Antibody recognition of a carrier domain from tyrocidine synthase 2

A small helical protein poses a mixed chemical problem for an antibody. Its exposed hydrocarbon side chains lie among polar and charged groups, and a binder must cover the former without leaving the latter stripped of water and unpaired. The target here was such a protein, a carrier domain of tyrocidine synthase 2 from Brevibacillus parabrevis, and the binder was an antibody Fv.

Target sequence: APTTELEQKLVAIWEQILGVSPIGIQDHFFTLGGHSLKAIQLISRIQKECQADVPLRVLFEQPTIQALAAYVEGGE

Starting Fv: VH: EVQLVQSGAEVKKPGSSVKVSCKASGGSFRDYAISWVRQAPGQGLEWMGVIIPIFGTTNYAQKFQGRVTITADESTSTAYMELSSLRSEDTAVYYCARGTGNGLAFLYWGQGTLVTVSS VL: NFMLTQPHSVSESPGKTVTISCTRSSGNIGNNEVQWYQQRPGSAPTTVIYEKNKRPSGVPDRFSGSIDSSSNSASLTISGLKTEDEADYYCQSFDYSVFYMVFGGGTKLTVL

Computed backbone of the complex, before any changes:
Amino acid sequence: APTTELEQKLVAIWEQILGVSPIGIQDHFFTLGGHSLKAIQLISRIQKECQADVPLRVLFEQPTIQALAAYVEGGE
Amino acid sequence: EVQLVQSGAEVKKPGSSVKVSCKASGGSFRDYAISWVRQAPGQGLEWMGVIIPIFGTTNYAQKFQGRVTITADESTSTAYMELSSLRSEDTAVYYCARGTGNGLAFLYWGQGTLVTVSS
Amino acid sequence: NFMLTQPHSVSESPGKTVTISCTRSSGNIGNNEVQWYQQRPGSAPTTVIYEKNKRPSGVPDRFSGSIDSSSNSASLTISGLKTEDEADYYCQSFDYSVFYMVFGGGTKLTVL
């Protein structure tokens, strides 16, 4: 379950992009139906809504909300 | 520094195919999208398609769907664009361009490859 | 499925400031990234602005980009014009939802 405001925002973004709910913070983006075009859309949404720049590589290597939230918080 | 070096000019007959290469140096090849853009003489820039090597996926502009194939070879850091069923209006300079790590804006451009299609 | 419209040509004197517009036909230009490319005759394009207003390394700060949501347009502004700025300038945008990339028709900048 999401435990931070950032994790809650990311769950909402992922649900909109993937069209799936509920999404857990350890669920795998690509297992839930994500692909390269949706990954790029996700990065764009994160930049706009969370003011964070996330390289595409980060999502490929660590494709969970939990890991992504840690990257965004640690990269600030 | 990132550099994109393309293969040399080609002269082709209508109905044939052309394959242009784009060798990238500097930075990780697989992490960045590579797009192909063409420019007919006296005309503007026209996007053809993109490959995202880390995912191995491509997306093509509708105008070129069915005639263009974009591939990548990670072992040589080289992207390729093949355009088939060539016509005279395909005469153009073909550019490869590399995106940023978190988007598809083109930051680096190849020098261009002139493809001339004439009978 | 949108167009980006640029003026065909603009001109201005050395030392002055010019603004080149790029108007989107439908949708909201502010929802997408906008890039600007410079192309001198016989040369490959180079990037002068990316992600609306960022400059790549080596691009002088006299080049700037902006978005005007009320006119649904982006602008490239070049201050302190130099003769080497004479070139064609293209805007470009993409729509992540359908993964559609569009270039404007290009603007020829003449420095008189």
């Amino acid at each position: 379950a999401p435990t931070t405001e950032l994790e809650q925002k990311l769950v909402a973004i992922w649900e909109q992009i993937l069209g799936v709910s509920p999404i857990g913070i350890q669920d795998h983006f690509f297992t839930l139906g994500g692909h390269s075009l949706k990954a790029i859309q996700l990065i764009s949404r994160i930049q706009k809504e969370c003011q964070a720049d996330v390289p595409l590589r980060v999502l490929f290597e660590q494709p969970t909300i939990q890991a992504l939230a840690a990257y965004v918080e640690g990269g600030e | 520094e990132v550099q994109l070096v393309q293969s040399g000019a080609e002269v082709k007959k209508p109905g044939s195919s052309v394959k242009v290469s784009c060798k990238a140096s500097g930075g990780s090849f697989r992490d960045y999208a590579i797009s192909w853009v063409r420019q007919a003489p006296g005309q503007g820039l026209e996007w053809m398609g993109v490959i995202i090597p880390i995912f191995g996926t491509t997306n093509y502009a509708q105008k070129f769907q069915g005639r263009v194939t974009i591939t990548a070879d990670e072992s040589t850091s080289t992207a390729y664009m093949e355009l088939s069923s060539l016509r005279s209006e395909d005469t153009a300079v073909y550019y490869c361009a590399r995106g940023t790590g978190n988007g598809l804006a083109f930051l680096y451009w190849g020098q261009g490859t002139l493809v001339t299609v004439s009978s | 499925n949108f167009m980006l419209t640029q003026p065909h040509s603009v001109s201005e004197s050395p030392g002055k400031t010019v603004t080149i517009s790029c108007t989107r036909s439908s949708g909201n230009i502010g929802n997408n990234e906008v890039q600007w490319y410079q192309q001198r005759p016989g040369s490959a394009p180079t990037t002068v602005i990316y992600e609306k207003n960022k400059r790549p390394s080596g691009v002088p700060d006299r080049f700037s980009g902006s978005i005007d949501s009320s006119s649904n347009s982006a602008s490239l502004t070049i201050s302190g014009l130099k003769t080497e700025d004479e070139a064609d300038y293209y805007c470009q945008s993409f729509d992540y939802s359908v993964f559609y990339m569009v270039f404007g028709g290009g603007t020829k900048l003449t420095v008189l």

All structures and binding changes described here were computed predictions, not experimental observations. Antibody residues carry the prefix H: or L: for the heavy or light chain, and target residues have none. Numbering runs sequentially along each chain and follows no antibody convention. Each mutant was made from and compared with the template, the best design at that point. The first template was the starting Fv, which could not be placed reliably on the target.

(1) L:Y96F was predicted to impair binding. The mutation removed a hydroxyl group from an aromatic ring in CDR-L3. Neither the template nor the mutant had a dependable binding geometry, so the loss could not be traced to any contact. L:Tyr96 was retained.

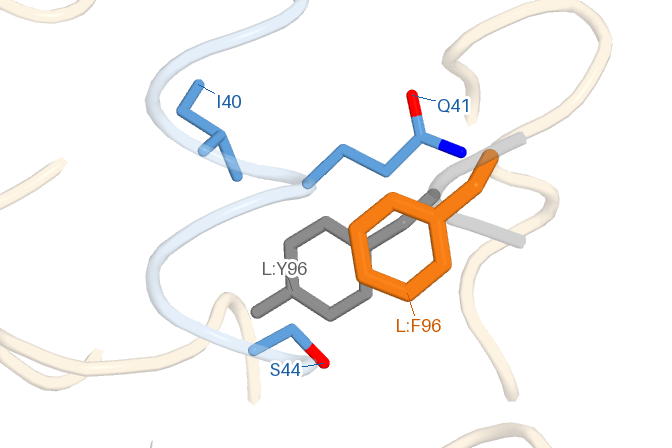
L:Y96F beside Ile40, Gln41 and Ser44, with the old side chain in gray, the new one in orange and target residues in blue. The close-ups each come from a single predicted structure, whose polar contacts are dashed; the text follows the consensus of the predictions, so the two can differ.

(2) The double mutation H:I52D + H:F55V was also predicted to impair binding. It made CDR-H2 less hydrophobic, introducing a carboxylate and replacing an aromatic ring with a small branched group. The complex remained too uncertain to explain the result, and the mutant was set aside.

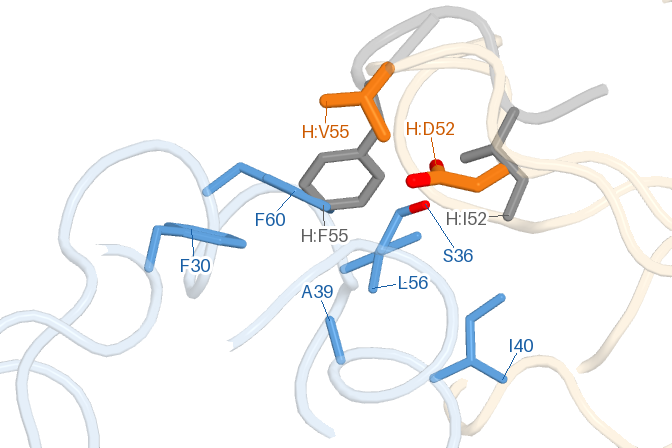
H:I52D + H:F55V with target residues Phe30, Ser36, Ala39, Ile40, Leu56 and Phe60.

(3) H:T57S + H:G101E was predicted to improve binding slightly, and this mutant became the template. Contacts could now be assigned: H:Ser57 in CDR-H2 hydrogen-bonded to Ser36, while H:Glu101 in CDR-H3 lay against Pro55 and formed a backbone-to-backbone hydrogen bond with Leu56. Replacing a flexible glycine may have steadied the loop, but the two mutations were not tested separately.

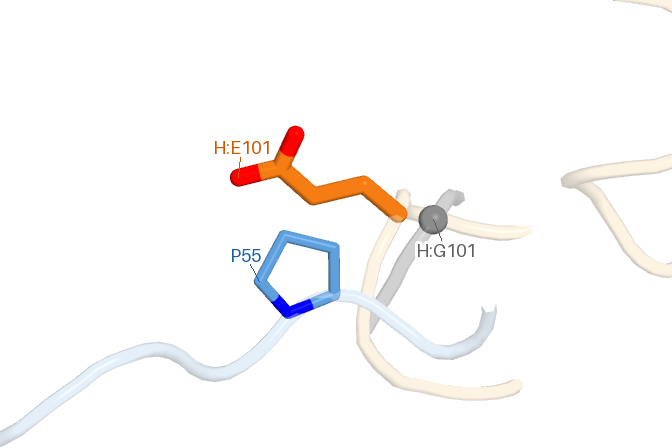
H:G101E next to Pro55 of the target.

(4) A large improvement in binding was predicted for L:N31S + L:K52D, and both mutations were carried forward. In CDR-L2, L:Lys52 had held a positive charge close to Lys48, whereas L:Asp52 formed a salt bridge with it. Position L:31 only grazed Lys48 with either side chain, although the neighbouring L:Gly30 gained a backbone hydrogen bond to that lysine. H:Asn102 also shifted its packing from Ile43 to Asp53. Turning repulsion into attraction was the likeliest explanation, though a contribution from the serine could not be excluded.

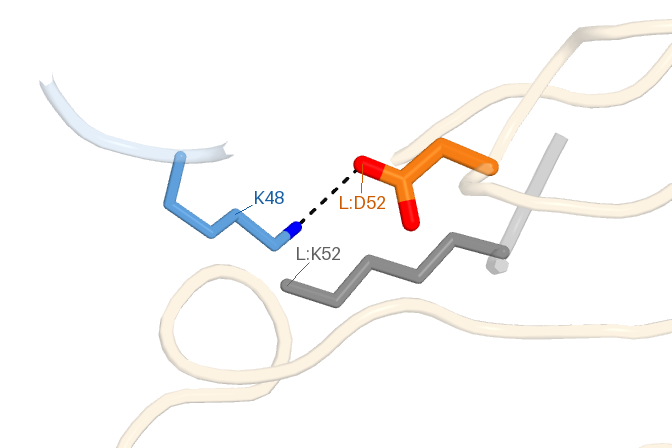
L:K52D and the target's Lys48.

(5) H:G103S left predicted binding essentially unchanged. This CDR-H3 glycine had been in only marginal contact with Leu56, and serine found no lasting partner on the target. The template kept its glycine.

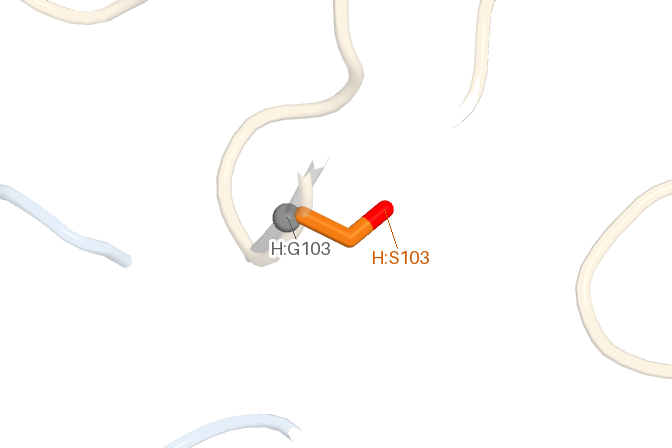
H:G103S, with no target residue near enough to be drawn.

(6) H:F55Y + H:N102Y was predicted to impair binding severely and was discarded. In the template, H:Phe55 nestled among Phe30, Ser36, Ala39, Leu56 and Phe60, and H:Asn102 hydrogen-bonded to Asp53. The mutant no longer adopted a well-defined position on the target. A hydroxyl in a largely nonpolar patch, a bulky ring in CDR-H3, or both could have been responsible.

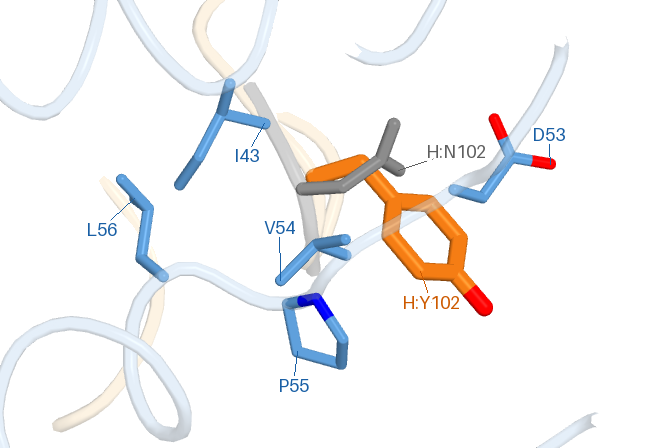
H:N102Y with Ile43 and the target segment from Asp53 to Leu56.

(7) For L:E33Y, no appreciable change in binding was predicted. The CDR-L1 glutamate had hydrogen-bonded to Ser44 and touched Gln47. Tyrosine gave up that bond and rested against Gln47 and Lys48, while a salt bridge between L:Lys54 and Asp53 disappeared. The new packing may have roughly offset the lost polar contacts. The mutation was not kept.

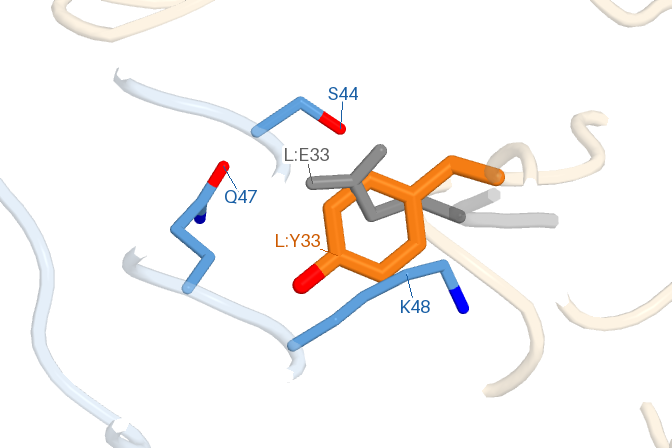
L:E33Y near Ser44, Gln47 and Lys48.

(8) H:I54F was predicted to impair binding greatly. In CDR-H2, isoleucine had contacted both Arg57 and Phe60, but phenylalanine reached only Phe60. The salt bridge from H:Asp31 to Arg57 was lost as well, as was the contact of H:Phe55 with Ala39. The larger ring apparently disturbed its neighbours, suggesting that hydrophobicity could not substitute for shape. H:Ile54 stayed.

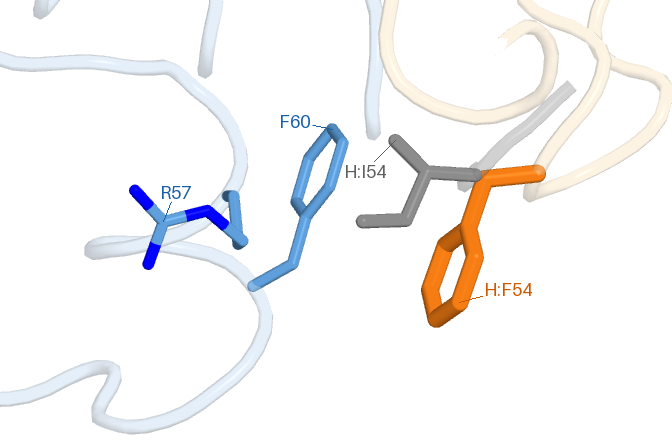
H:I54F alongside Arg57 and Phe60.

(9) With H:I54Y + H:N102K, a severe impairment was predicted, and the template stood. No reliable complex remained in which to follow the former contacts with Arg57, Phe60 and Asp53. The aromatic residue at H:54 was a plausible cause, given mutant 8, but the effect of the lysine was not isolated. Any attraction it had for Asp53 was insufficient to rescue the pair.

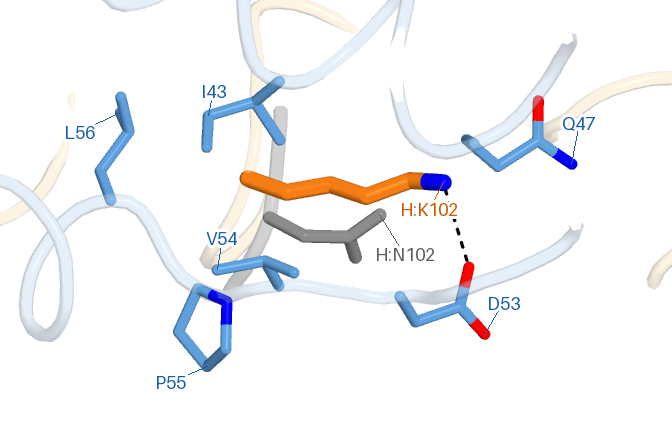
H:N102K with target residues including Ile43, Gln47 and Asp53.

(10) L:E33N was predicted to improve binding slightly and entered the template. The hydrogen bond from glutamate to Ser44 gave way to bonds from asparagine to Gln47 and Lys48, with some packing against the lysine. Since tyrosine had also removed the charge without benefit, the gain probably reflected how well the short polar side chain reached its partners.

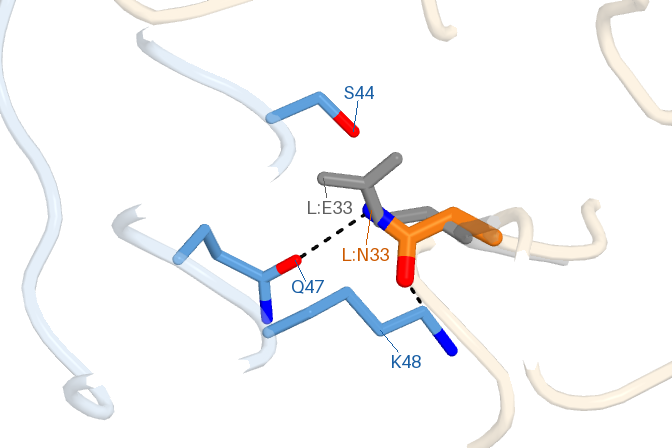
L:E33N with Ser44, Gln47 and Lys48 of the target.

(11) H:F55L + H:L104I was predicted to impair binding and was not adopted. Leucine at H:55 still touched Phe30, Ser36 and Phe60, but no longer Ala39 or Leu56. At H:104 in CDR-H3, either isomer lay against Ile40. The contacts pointed to poorer filling of the hydrophobic patch around H:55, although the second mutation may have shared in the cost.

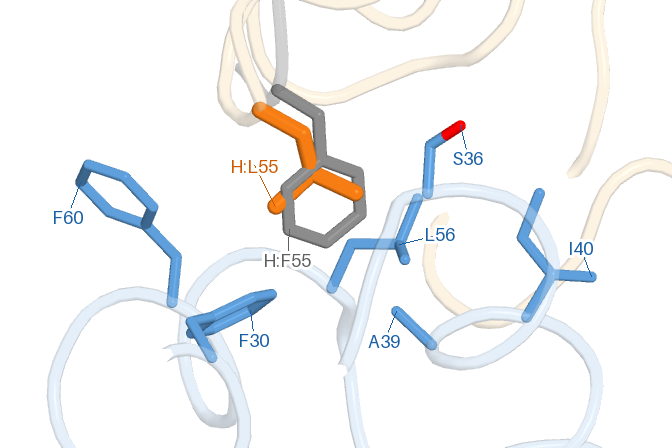
H:F55L amid Phe30, Ser36, Ala39, Ile40, Leu56 and Phe60.

(12) Impaired binding was likewise predicted for H:F55L + H:S57H, leaving the template as it was. Histidine preserved the hydrogen bond to Ser36, but leucine now contacted only Ser36 and Leu56. H:Leu104 moved off Ile40 toward Ile43, Ser44 and Gln47, and H:Asp31 lost its salt bridge with Arg57. Both leucine mutants thus covered less of the patch than phenylalanine had, though neither tested H:F55L alone.

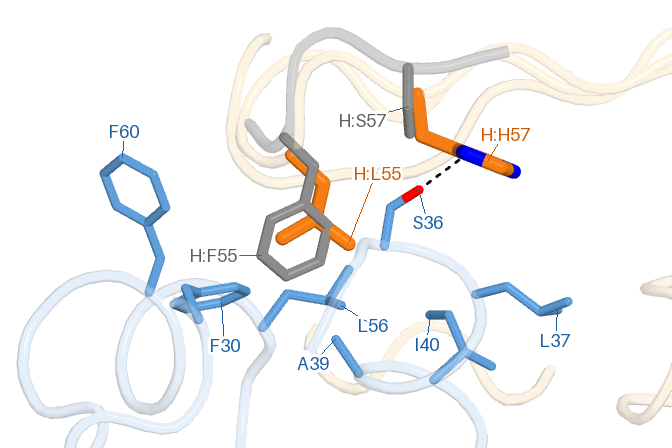
H:F55L + H:S57H with target residues including Phe30, Ser36, Leu56 and Phe60.

(13) L:Y96F, made this time in the current template, was predicted to have little effect on binding. Phenylalanine maintained the packing against Ile40, Gln41 and Ser44 while giving up the hydrogen bond to Ser44, so the ring seemed to matter more than its hydroxyl. The contrast with mutant 1 showed that the effect of a mutation could depend on its background. Tyrosine remained.

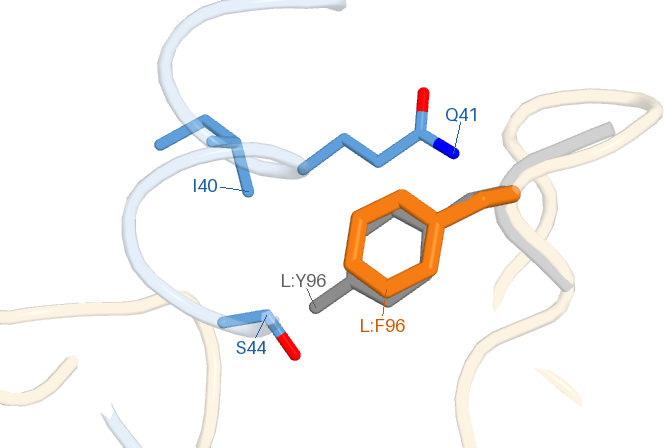
L:Y96F against the helical residues Ile40, Gln41 and Ser44.

(14) Predicted binding was about the same after L:N33S, which was not carried forward. Serine held the hydrogen bond to Gln47 but lost contact with Lys48. The bond to Gln47, shared by asparagine and serine and absent with glutamate and tyrosine, therefore appeared to be the useful interaction at this position.

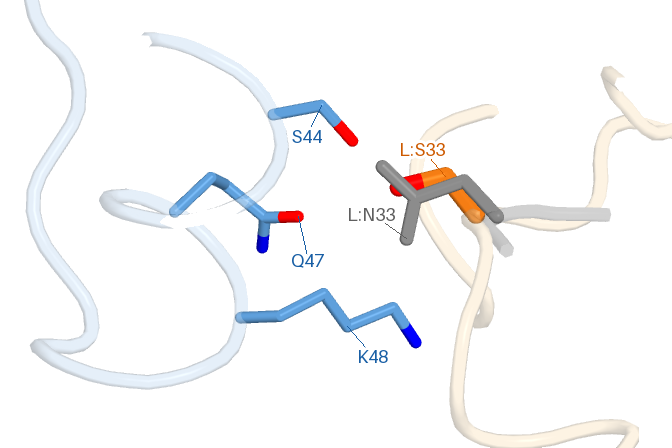
L:N33S beside Ser44, Gln47 and Lys48.

(15) H:I54E was predicted to impair binding, and isoleucine was again retained. Despite its negative charge, glutamate formed no salt bridge with Arg57 and touched only Phe60. The adjacent H:Phe55 lost contact with Ser36, Ala39 and Leu56, and a new hydrogen bond from H:Ser28 to Arg57 evidently did not compensate. As in mutant 8, isoleucine seemed to have helped seat the neighbouring ring.

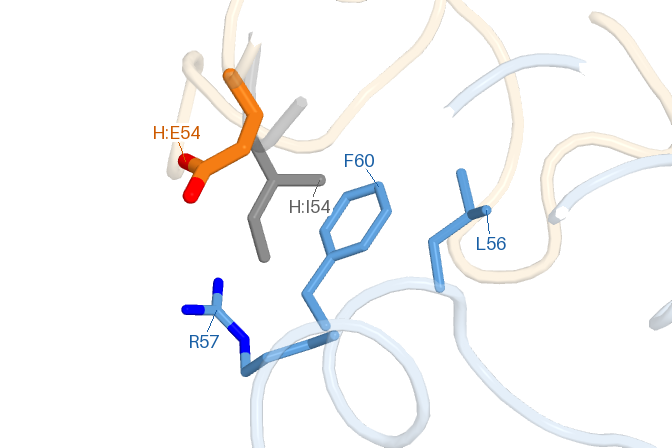
H:I54E near Leu56, Arg57 and Phe60.

(16) L:F99N was predicted to improve binding and gave the next template. The smaller asparagine in CDR-L3 touched Leu37, as phenylalanine had. In addition, L:Phe94 now reached Leu37 and H:Asn59 hydrogen-bonded to Ser36, while some packing at Gln47, Lys48 and Asp53 was lost. Removing the bulky ring may have let nearby residues settle more favorably around Ser36 and Leu37.

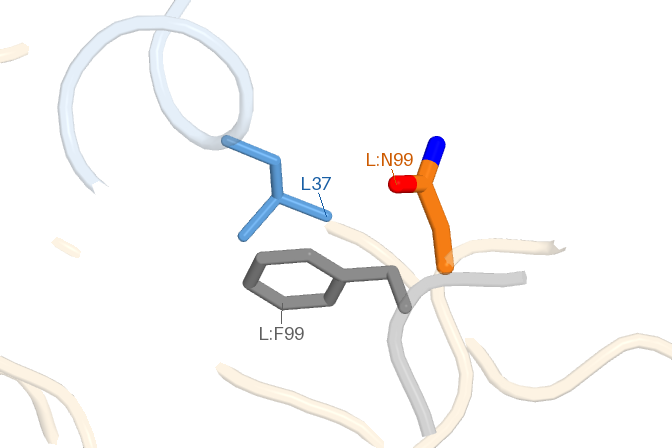
L:F99N and the target's Leu37.

(17) A slight improvement in binding was predicted for H:F106L, and the mutation was kept. Neither side chain at this CDR-H3 position made persistent contact with the target, so the contacts offered no explanation for the gain.

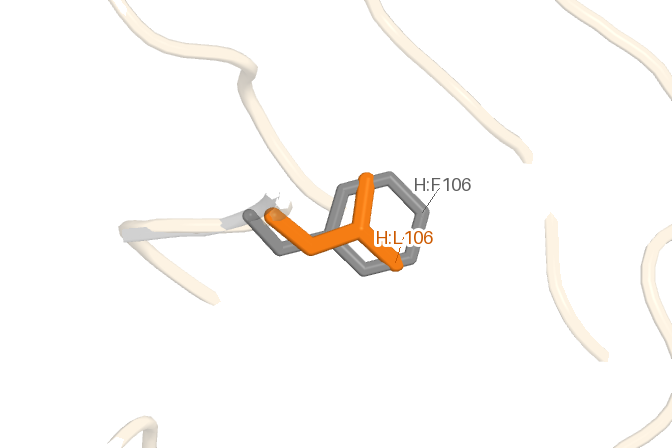
H:F106L, with no target residue within drawing distance.

(18) H:T58A was predicted neither to improve nor to impair binding appreciably. This CDR-H2 position had no stable contact with the target in either form. Elsewhere, L:Glu51 gained a hydrogen bond to Gln47 and L:Tyr96 touched Ser44, without evident benefit. Threonine was left in place.

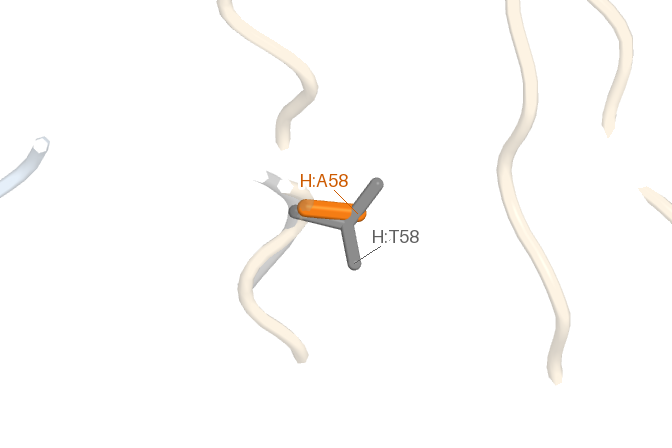
H:T58A, shown without target residues because none lay close enough.

(19) H:N102I made little difference to predicted binding and was not adopted. Isoleucine exchanged the hydrogen bond to Asp53 for packing against Ile43, Gln47, Asp53 and Val54, while H:Glu101 lost its contact with Pro55. Broader nonpolar contact seemed to be worth about as much as the interactions it displaced.

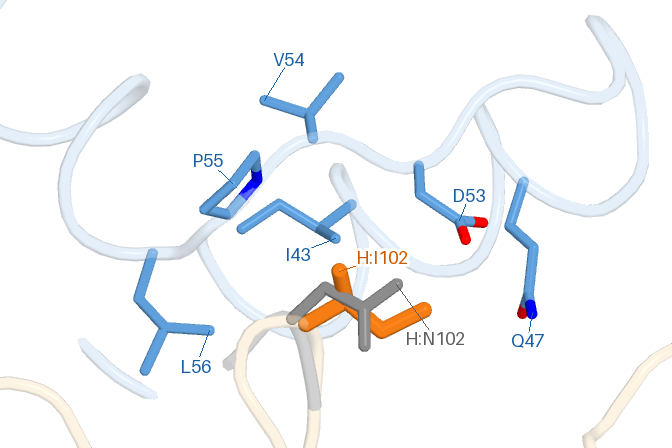
H:N102I with Ile43, Gln47 and the segment from Asp53 to Leu56.

The best design was mutant 17, which combined H:T57S + H:G101E + H:F106L with L:N31S + L:E33N + L:K52D + L:F99N. It was predicted to bind far better than the starting Fv, and its interface was modelled with confidence.

Final Fv: VH: EVQLVQSGAEVKKPGSSVKVSCKASGGSFRDYAISWVRQAPGQGLEWMGVIIPIFGSTNYAQKFQGRVTITADESTSTAYMELSSLRSEDTAVYYCARGTENGLALLYWGQGTLVTVSS VL: NFMLTQPHSVSESPGKTVTISCTRSSGNIGSNNVQWYQQRPGSAPTTVIYEDNKRPSGVPDRFSGSIDSSSNSASLTISGLKTEDEADYYCQSFDYSVNYMVFGGGTKLTVL

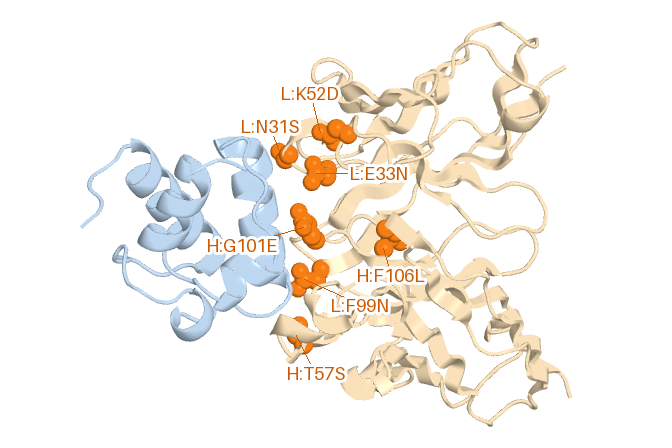
The whole final complex, with the target in pale blue, the Fv in pale orange and the side chains that differed from the start as orange spheres.

For this target, the predictions favored a closely fitted hydrophobic contact from CDR-H2. The ring of H:Phe55 covered Phe30, Ala39, Leu56 and Phe60, while the branched H:Ile54 lay against Arg57 and Phe60. Further packing came from H:Ile52, H:Leu104 and the aromatic L:Tyr96 around Ile40, and from L:Phe94 at Leu37, where a compact asparagine at L:99 was preferred to another ring.

Around these contacts, the predictions favored complementary charges and short polar side chains. Aspartates at H:31 and L:52 met Arg57 and Lys48 respectively, L:Lys54 met Asp53, and asparagine or serine at L:33 hydrogen-bonded to Gln47. H:Asn59 bonded to Ser36 and the backbone of H:Glu101 to that of Leu56, while H:102 accepted either asparagine or isoleucine. The clearest things to avoid were an aromatic or acidic residue at H:54. On the less direct evidence of double mutants, the predictions also disfavored replacing H:Phe55 or leaving a positive charge facing Lys48.